# Substitutions in a nanobody against a Haloferacaceae response regulator

The target was a response regulator of citrate/malate metabolism from Haloferacaceae, and the sequence used may represent a single domain of the protein.

Target sequence: MERERDKHGQYSSQITLEDVLDVLSSADTPVLTAKHVADALDCSSESARQKLHQLHEEGRVGKMDVGARAVVWWPAE

The site lay across the target's strands and the neighbouring loops, with a helix at one edge. The binder was a nanobody (VHH) of 115 residues.

Starting design: QLQLVESGGGLVQAGGSMRLSCAASRNIRNIPVGWHRQAPGKQRELVAKIIRSVTDYADSVKGRFTISRDNTKNTVYLQMNSLKVEDTAVYYCAAESARENTFYWGQGTQVTVSS

Folding the sequences together gives this model.
């Protein structure tokens, strides 16, 4: 999967579901937050969260709320 | 299919301790498992949940209850210390499989805390 820049170097390609899965599968920690995924992929937390939710709808990642403020994610079974 | 079987409930004096077990019929390494309880006349409430090494607890049990798991036995535990009469309830084990998009419940185990 390739991320593109335009001729001005300011545009970037959208991250992919497989990019997110690779981050989760390669992580040293047992679970990750959307911020951790975003930091790893150099993208917004919103973009990472969108992909994580799509993966969850497809049954490819697990999701769990922790306390009132955090959500953690991991690769499904 | 995932089957959950709770055990370890019974009668205990206030201030005492008890350990509940939830045995799963298959590997639960990547499946969040929680303990819920339902007291008479009340709604079922989450008590504790665990995924891998990450845990979360209801405020009413923090510092007294500990959820843990043993992946070699496919078993999740709830260690309950400093028990109060208010902890009297039927305790249920539940698991959510994202891959199967389904929720599994055990049949529950009664915990009765006497003063």
């Amino acid at each position: 999967m390739e991320r593109e820049r335009d001729k001005h170097g300011q545009y970037s390609s959208q991250i992919t579901l497989e990019d997110v899965l690779d981050v989760l599968s390669s992580a040293d920690t047992p679970v990750l937050t959307a911020k951790h995924v975003a930091d790893a992929l150099d993208c917004s937390s919103e973009s990472a969260r969108q992909k994580l939710h799509q993966l969850h709808e497809e049954g490819r990642v697990g999701k769990m709320d922790v306390g009132a403020r955090a959500v953690v994610w991991w690769p499904a079974e | 299919q995932l089957q959950l079987v709770e055990s370890g409930g019974g009668l205990v004096q206030a201030g005492g301790s008890m350990r509940l077990s939830c045995a799963a019929s298959r590997n639960i390494r990547n499946i969040p498992v929680g303990w819920h309880r339902q007291a008479p006349g009340k709604q079922r409430e989450l008590v504790a949940k665990i995924i891998r090494s990450v845990t979360d607890y209801a405020d009413s049990v923090k510092g007294r209850f500990t959820i843990s798991r043993d992946n070699t036995k496919n078993t999740v535990y709830l260690q309950m210390n400093s028990l109060k009469v208010e902890d009297t309830a039927v305790y249920y084990c539940a698991a959510e499989s994202a891959r199967e998009n389904t929720f599994y419940w055990g049949q529950g185990t009664q915990v009765t805390v006497s003063s």

All structures and binding outcomes described here came from computational prediction, and none was measured experimentally. Residues are numbered sequentially along each chain, not by an antibody scheme.

In the starting complex, the binder's Asn30 and Pro32 in CDR1 rested against target Trp74. In CDR2, Ile51 touched target Met64 and Trp74, Arg52 and Val54 met the target loop at Pro30 and Val31, and Lys49 and Asp56 formed hydrogen bonds to the target backbone. Each variant was made from, and compared with, the best design at that point, called the parent.

## S53I

S53I in CDR2 made predicted binding much weaker, and the parent was kept. Ser53 had only grazed target Pro30, and with isoleucine the complex could not be modelled reliably. A bulky, β-branched residue may have suited the loop's shape less well than a small polar one, although no new contacts were available to support this.

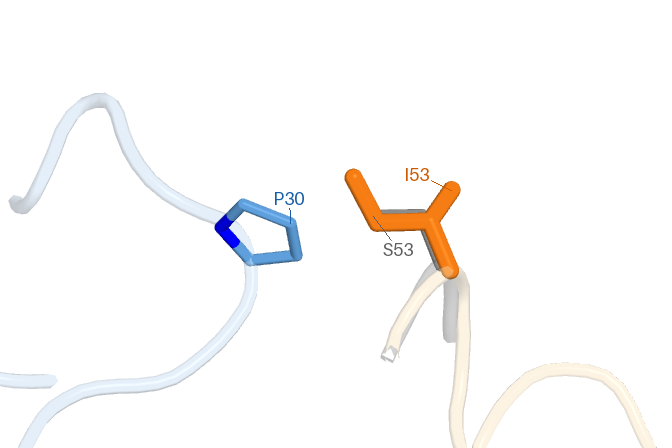
S53I near target Pro30, with the old side chain in gray, the new one in orange and the target in blue. These views use one predicted model apiece and draw its polar contacts as dashes; the description keeps to bonds found in a majority of the models.

## N101Q

Computed binding went up with N101Q in CDR3, and this variant became the parent. Asn101 had made no consistent contact with the target, whereas Gln101 formed a hydrogen bond to the backbone of target His56. Glutamine carries the same amide on a side chain one methylene longer, which probably brought the helix within reach.

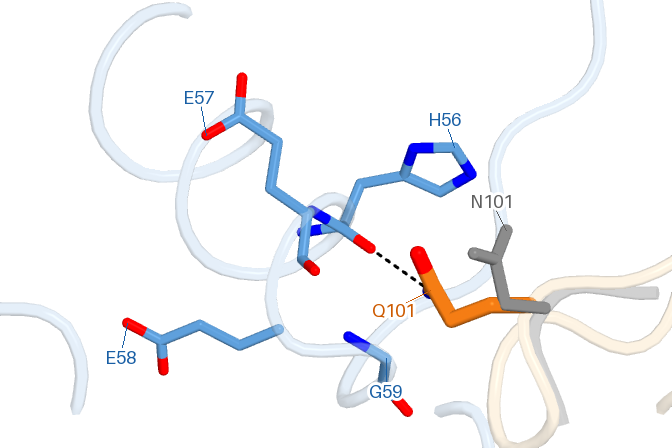
N101Q with target His56, Glu57, Glu58 and Gly59.

## N30M

The CDR1 substitution N30M weakened predicted binding and was not kept. In the parent, the main chain of Asn30 was hydrogen-bonded to target Trp74. Met30 preserved that bond and also lay against target Pro75 and Glu77. The added packing apparently did not make up for losing a compact polar amide.

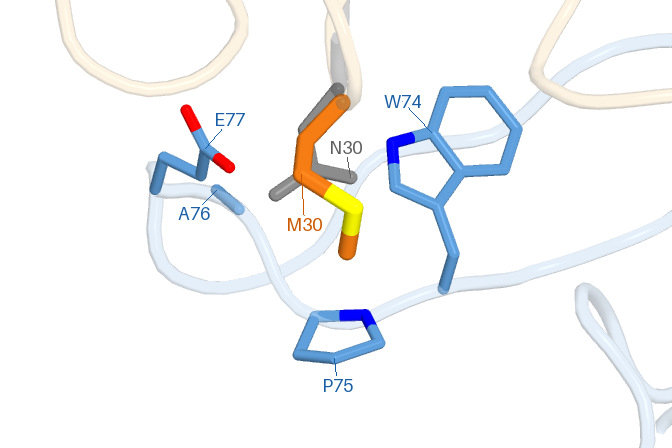
N30M beside target Trp74, Pro75, Ala76 and Glu77.

## A98F

With A98F in CDR3, computed binding went down, so alanine stayed. Ala98 had sat at the edge of contact with target Gly59, Val61, Gly62 and Ala76. The phenyl ring pressed against target His56, Gly62, Lys63 and Trp74. Accommodating so large a group may have shifted CDR3 from its preferred position, at a cost that outweighed the extra contact.

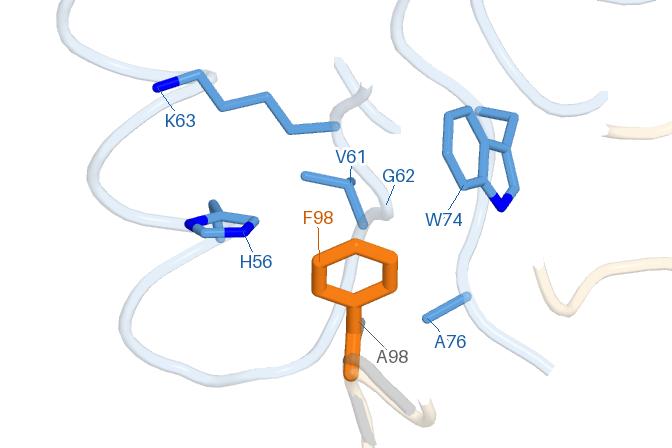
A98F among target His56, Val61, Gly62, Lys63, Trp74 and Ala76.

## N30L

Predicted binding was far weaker for N30L, which was discarded. Leu30 retained the main-chain hydrogen bond that Asn30 made to target Trp74, and added packing against that tryptophan and target Glu77. As with methionine, a hydrophobic side chain touched more of the target without helping. The contacts did not explain why leucine cost more.

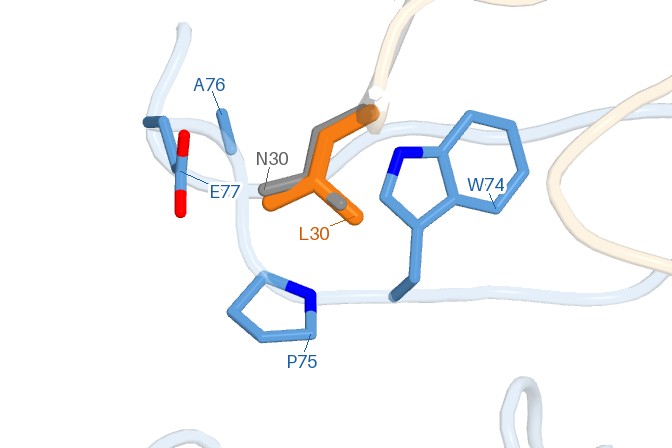
N30L with the target segment from Trp74 to Glu77.

## I51L

I51L in CDR2 sent computed binding sharply down, and Ile51 was retained. Both isomers contacted target Met64 and Trp74, and in the variant the binder's Pro32 and Val54 also reached Met64. The contacts alone therefore did not account for the loss. One possibility was that moving the branch from the β to the γ carbon spoiled a close fit against these hydrophobic residues.

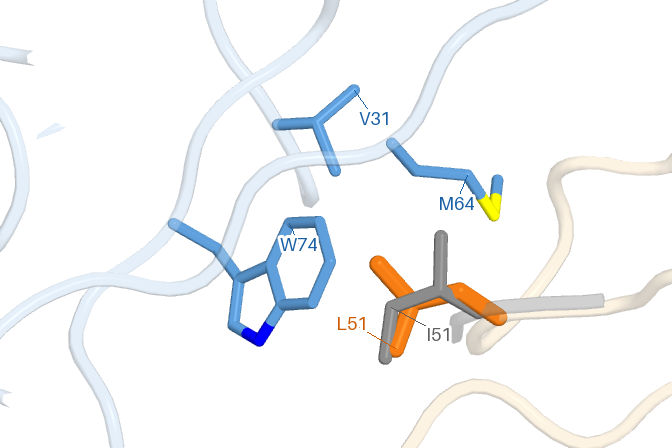
I51L with target Val31, Met64 and Trp74.

## N30T

The N30T variant had weaker predicted binding than the parent and was set aside. The main-chain bond to target Trp74 persisted, Thr30 leaned on target Glu77, and the binder's Arg29 gained a salt bridge to that glutamate. Since threonine is also small and polar, the result suggested that asparagine's particular shape or backbone preferences mattered, enough to outweigh a new charge pair.

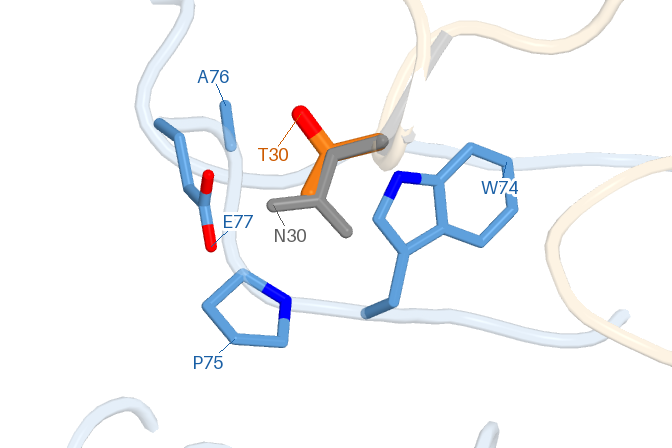
N30T alongside target Trp74, Pro75, Ala76 and Glu77.

## E96L

A large fall in computed binding followed E96L in CDR3, leaving the parent unchanged. Glu96 had made only marginal contact with target His56, and the leucine variant had no dependable binding geometry. So light a contact offered little explanation. The carboxylate may have supported the loop's conformation or the local charge balance in a way leucine could not.

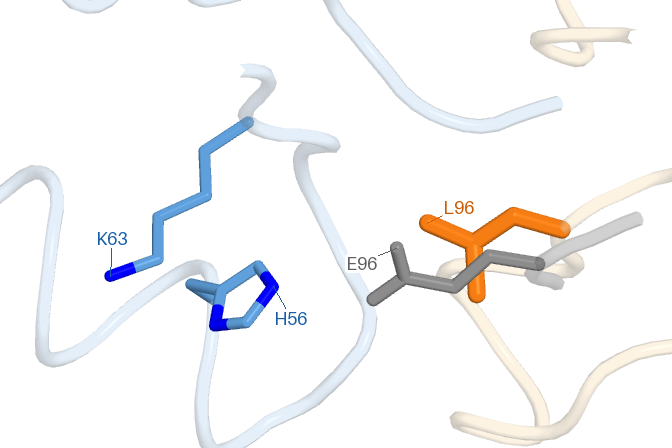
E96L with target His56 and Lys63.

## K49R

K49R in CDR2 lowered computed binding and was not carried forward. Like lysine, arginine lay along target Met64 and donated a hydrogen bond to the backbone of target Asp65. With the charge and partners unchanged, the difference may have been one of fit, since lysine's slim chain and compact amine need less room than a flat guanidinium group.

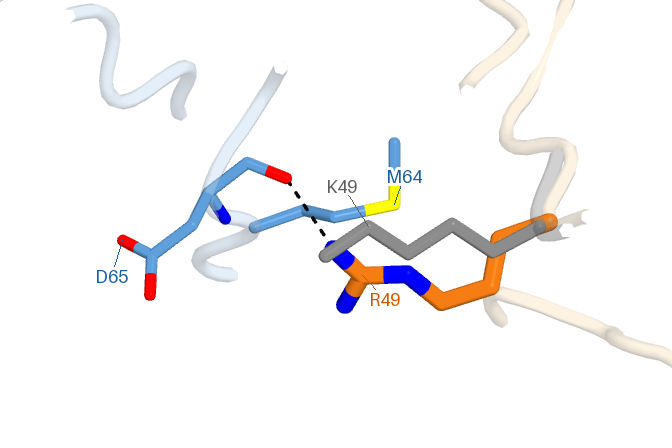
K49R next to target Met64 and Asp65.

## T55N

Predicted binding weakened with T55N in CDR2, so threonine remained. Both the old and the new side chain merely brushed target Val66, and the contacts gave no reason for the decline. Threonine's preference for an extended backbone might have helped to position its neighbours in the binder.

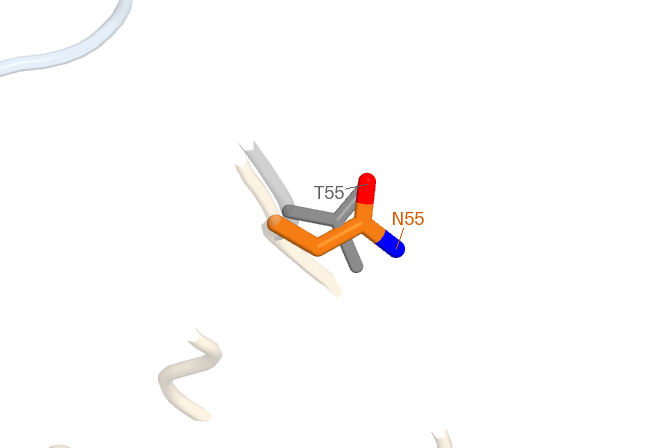
T55N, with no target residue close enough to be drawn.

## K49Y/A98S

Together, K49Y in CDR2 and A98S in CDR3 made predicted binding much weaker, and neither was kept. In the parent, Lys49 engaged target Met64 and the Asp65 backbone, while Ala98 lightly touched the surface around target Gly62. The variant could not be placed on the target with confidence. Exchanging a flexible cation for a rigid ring was a plausible cause, but its effect could not be separated from that of the serine.

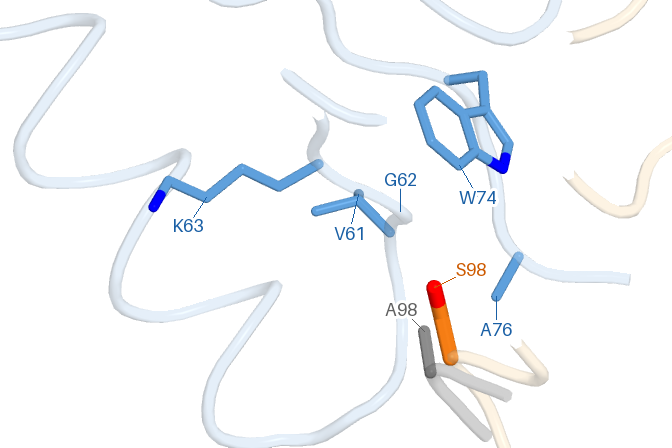
A98S with target Val61, Gly62, Lys63, Trp74 and Ala76.

## D56G

Computed binding dropped steeply with D56G in CDR2, and the parent stood. Asp56 had rested on target Val66 and formed a hydrogen bond to the backbone of target Gly67. No reliable arrangement of the complex emerged with glycine. Removing the side chain probably took away an anchor and may also have made this stretch of the binder more flexible.

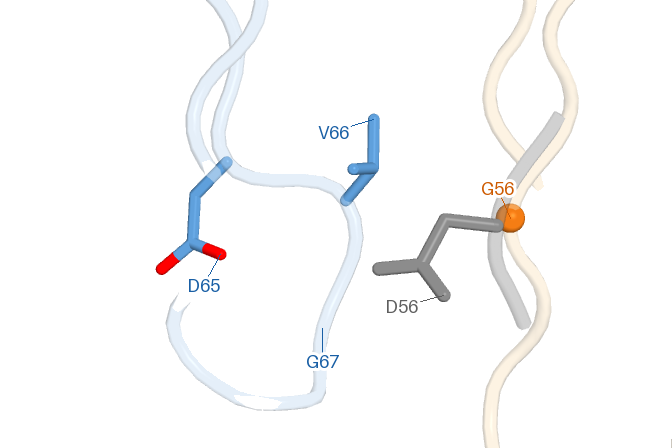
D56G beside target Asp65, Val66 and Gly67.

## N30H

N30H gave weaker predicted binding and was dropped. His30 kept the parent's main-chain bond to target Trp74 and added contact with target Glu77. Methionine, leucine, threonine and histidine had thus all preserved that bond and all fallen short, which pointed to a contribution from the asparagine side chain itself.

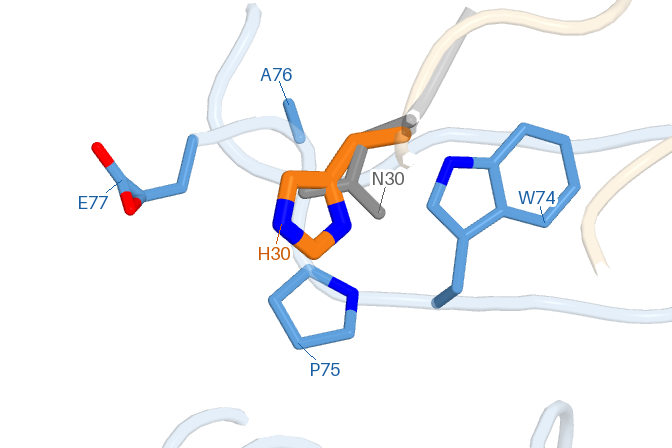
N30H with target residues Trp74 through Glu77.

## S97D/F103T

The paired CDR3 substitutions S97D/F103T strengthened predicted binding, and both joined N101Q in the new parent. Neither position had a persistent target contact before or after the change, but the binder's Arg99 now settled against target Ala76. The benefit was probably indirect, perhaps through an altered loop conformation. Neither substitution was tried alone, so the gain could be assigned only to the pair.

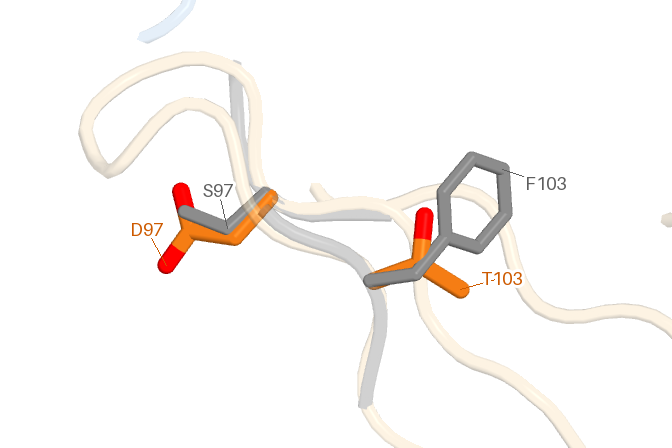
S97D/F103T, with no target residue near enough to be shown.

## A98M

With A98M, predicted binding was far weaker, and alanine was again retained. Its light contacts with target Gly59, Val61, Gly62 and Ala76 gave way to methionine packed against Gly62. Taken with A98F, which was made in an earlier parent, this suggested that a large side chain was hard to accommodate here, whether rigid or flexible.

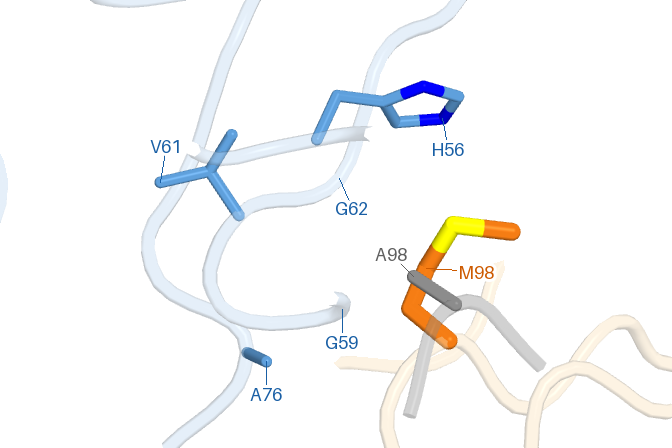
A98M among target His56, Gly59, Val61, Gly62 and Ala76.

## R52Y

R52Y in CDR2 raised computed binding and was carried forward. Arg52 had touched target Pro30 and formed a hydrogen bond to its backbone. Tyr52 gave up that bond but lay against target Pro30, Val31 and Trp74. Elsewhere, the binder's Asn30 gained a hydrogen bond to the backbone of target Ala76, and its Val54 moved from target Val31 to Met64. An aromatic ring probably matched this nonpolar patch better than a charged side chain, though the surrounding adjustments may have contributed.

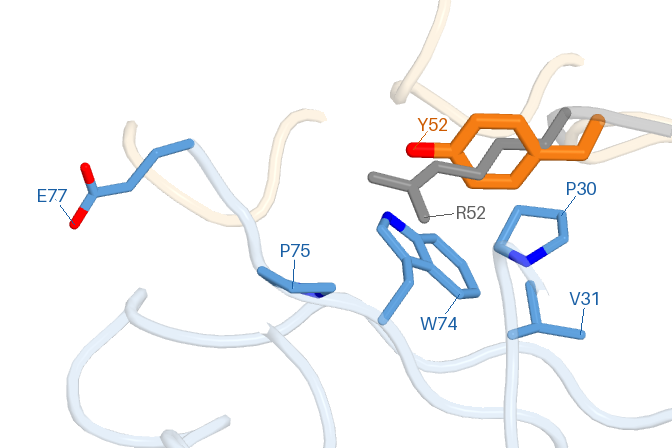
R52Y with target Pro30, Val31, Trp74, Pro75 and Glu77.

## R52Y/S97D/N101Q/F103T

The best design overall combined R52Y/S97D/N101Q/F103T, and its predicted binding was much stronger than that of the starting design.

Final design: QLQLVESGGGLVQAGGSMRLSCAASRNIRNIPVGWHRQAPGKQRELVAKIIYSVTDYADSVKGRFTISRDNTKNTVYLQMNSLKVEDTAVYYCAAEDAREQTTYWGQGTQVTVSS

Its interface was modelled with confidence. CDR1 and CDR2 covered the surface around target Met64 and Trp74, and the binder's Asn30 formed hydrogen bonds to the backbone of target Ala76 and Glu77 in addition to its main-chain bond to Trp74. In CDR3, Arg99 rested on target Ala76, while Gln101 now bonded to the backbone of target Glu57 instead of His56.

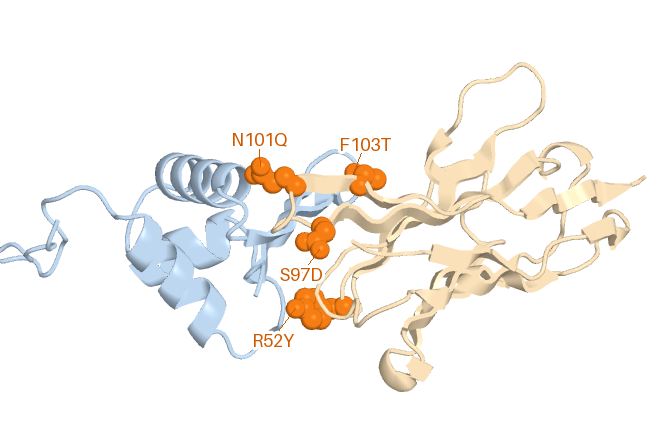
The whole final complex, with the target in pale blue, the binder in pale orange and the side chains that differ from the start as orange spheres.

## What this target wants from a binder

The predictions favored closely fitted nonpolar contact with target Pro30, Val31, Met64 and Trp74. The binder supplied it through Pro32, Val54, an aromatic tyrosine at position 52 and isoleucine at 51, where even leucine was a poor replacement.

Around this patch, they favored polar side chains of suitable length and shape to bond with the target backbone. These were the binder's Asn30 at target Ala76 and Glu77, Lys49 at target Asp65, Asp56 at target Gly67, and Gln101 at the target helix. In CDR3, a small alanine was preferred at position 98, and Asp97 with Thr103 helped as a pair without steady contact of their own.

The changes to avoid, by these predictions, were added bulk at binder position 98, replacement of Asn30 or Lys49, and removal of the Asp56 side chain. Lightly touching positions were not free to vary either: the hydrophobic substitutions tried at Ser53 and Glu96 were very costly, and threonine was preferred to asparagine at 55. Extra contact alone was a poor guide, since several variants touched more of the target while their computed binding went down.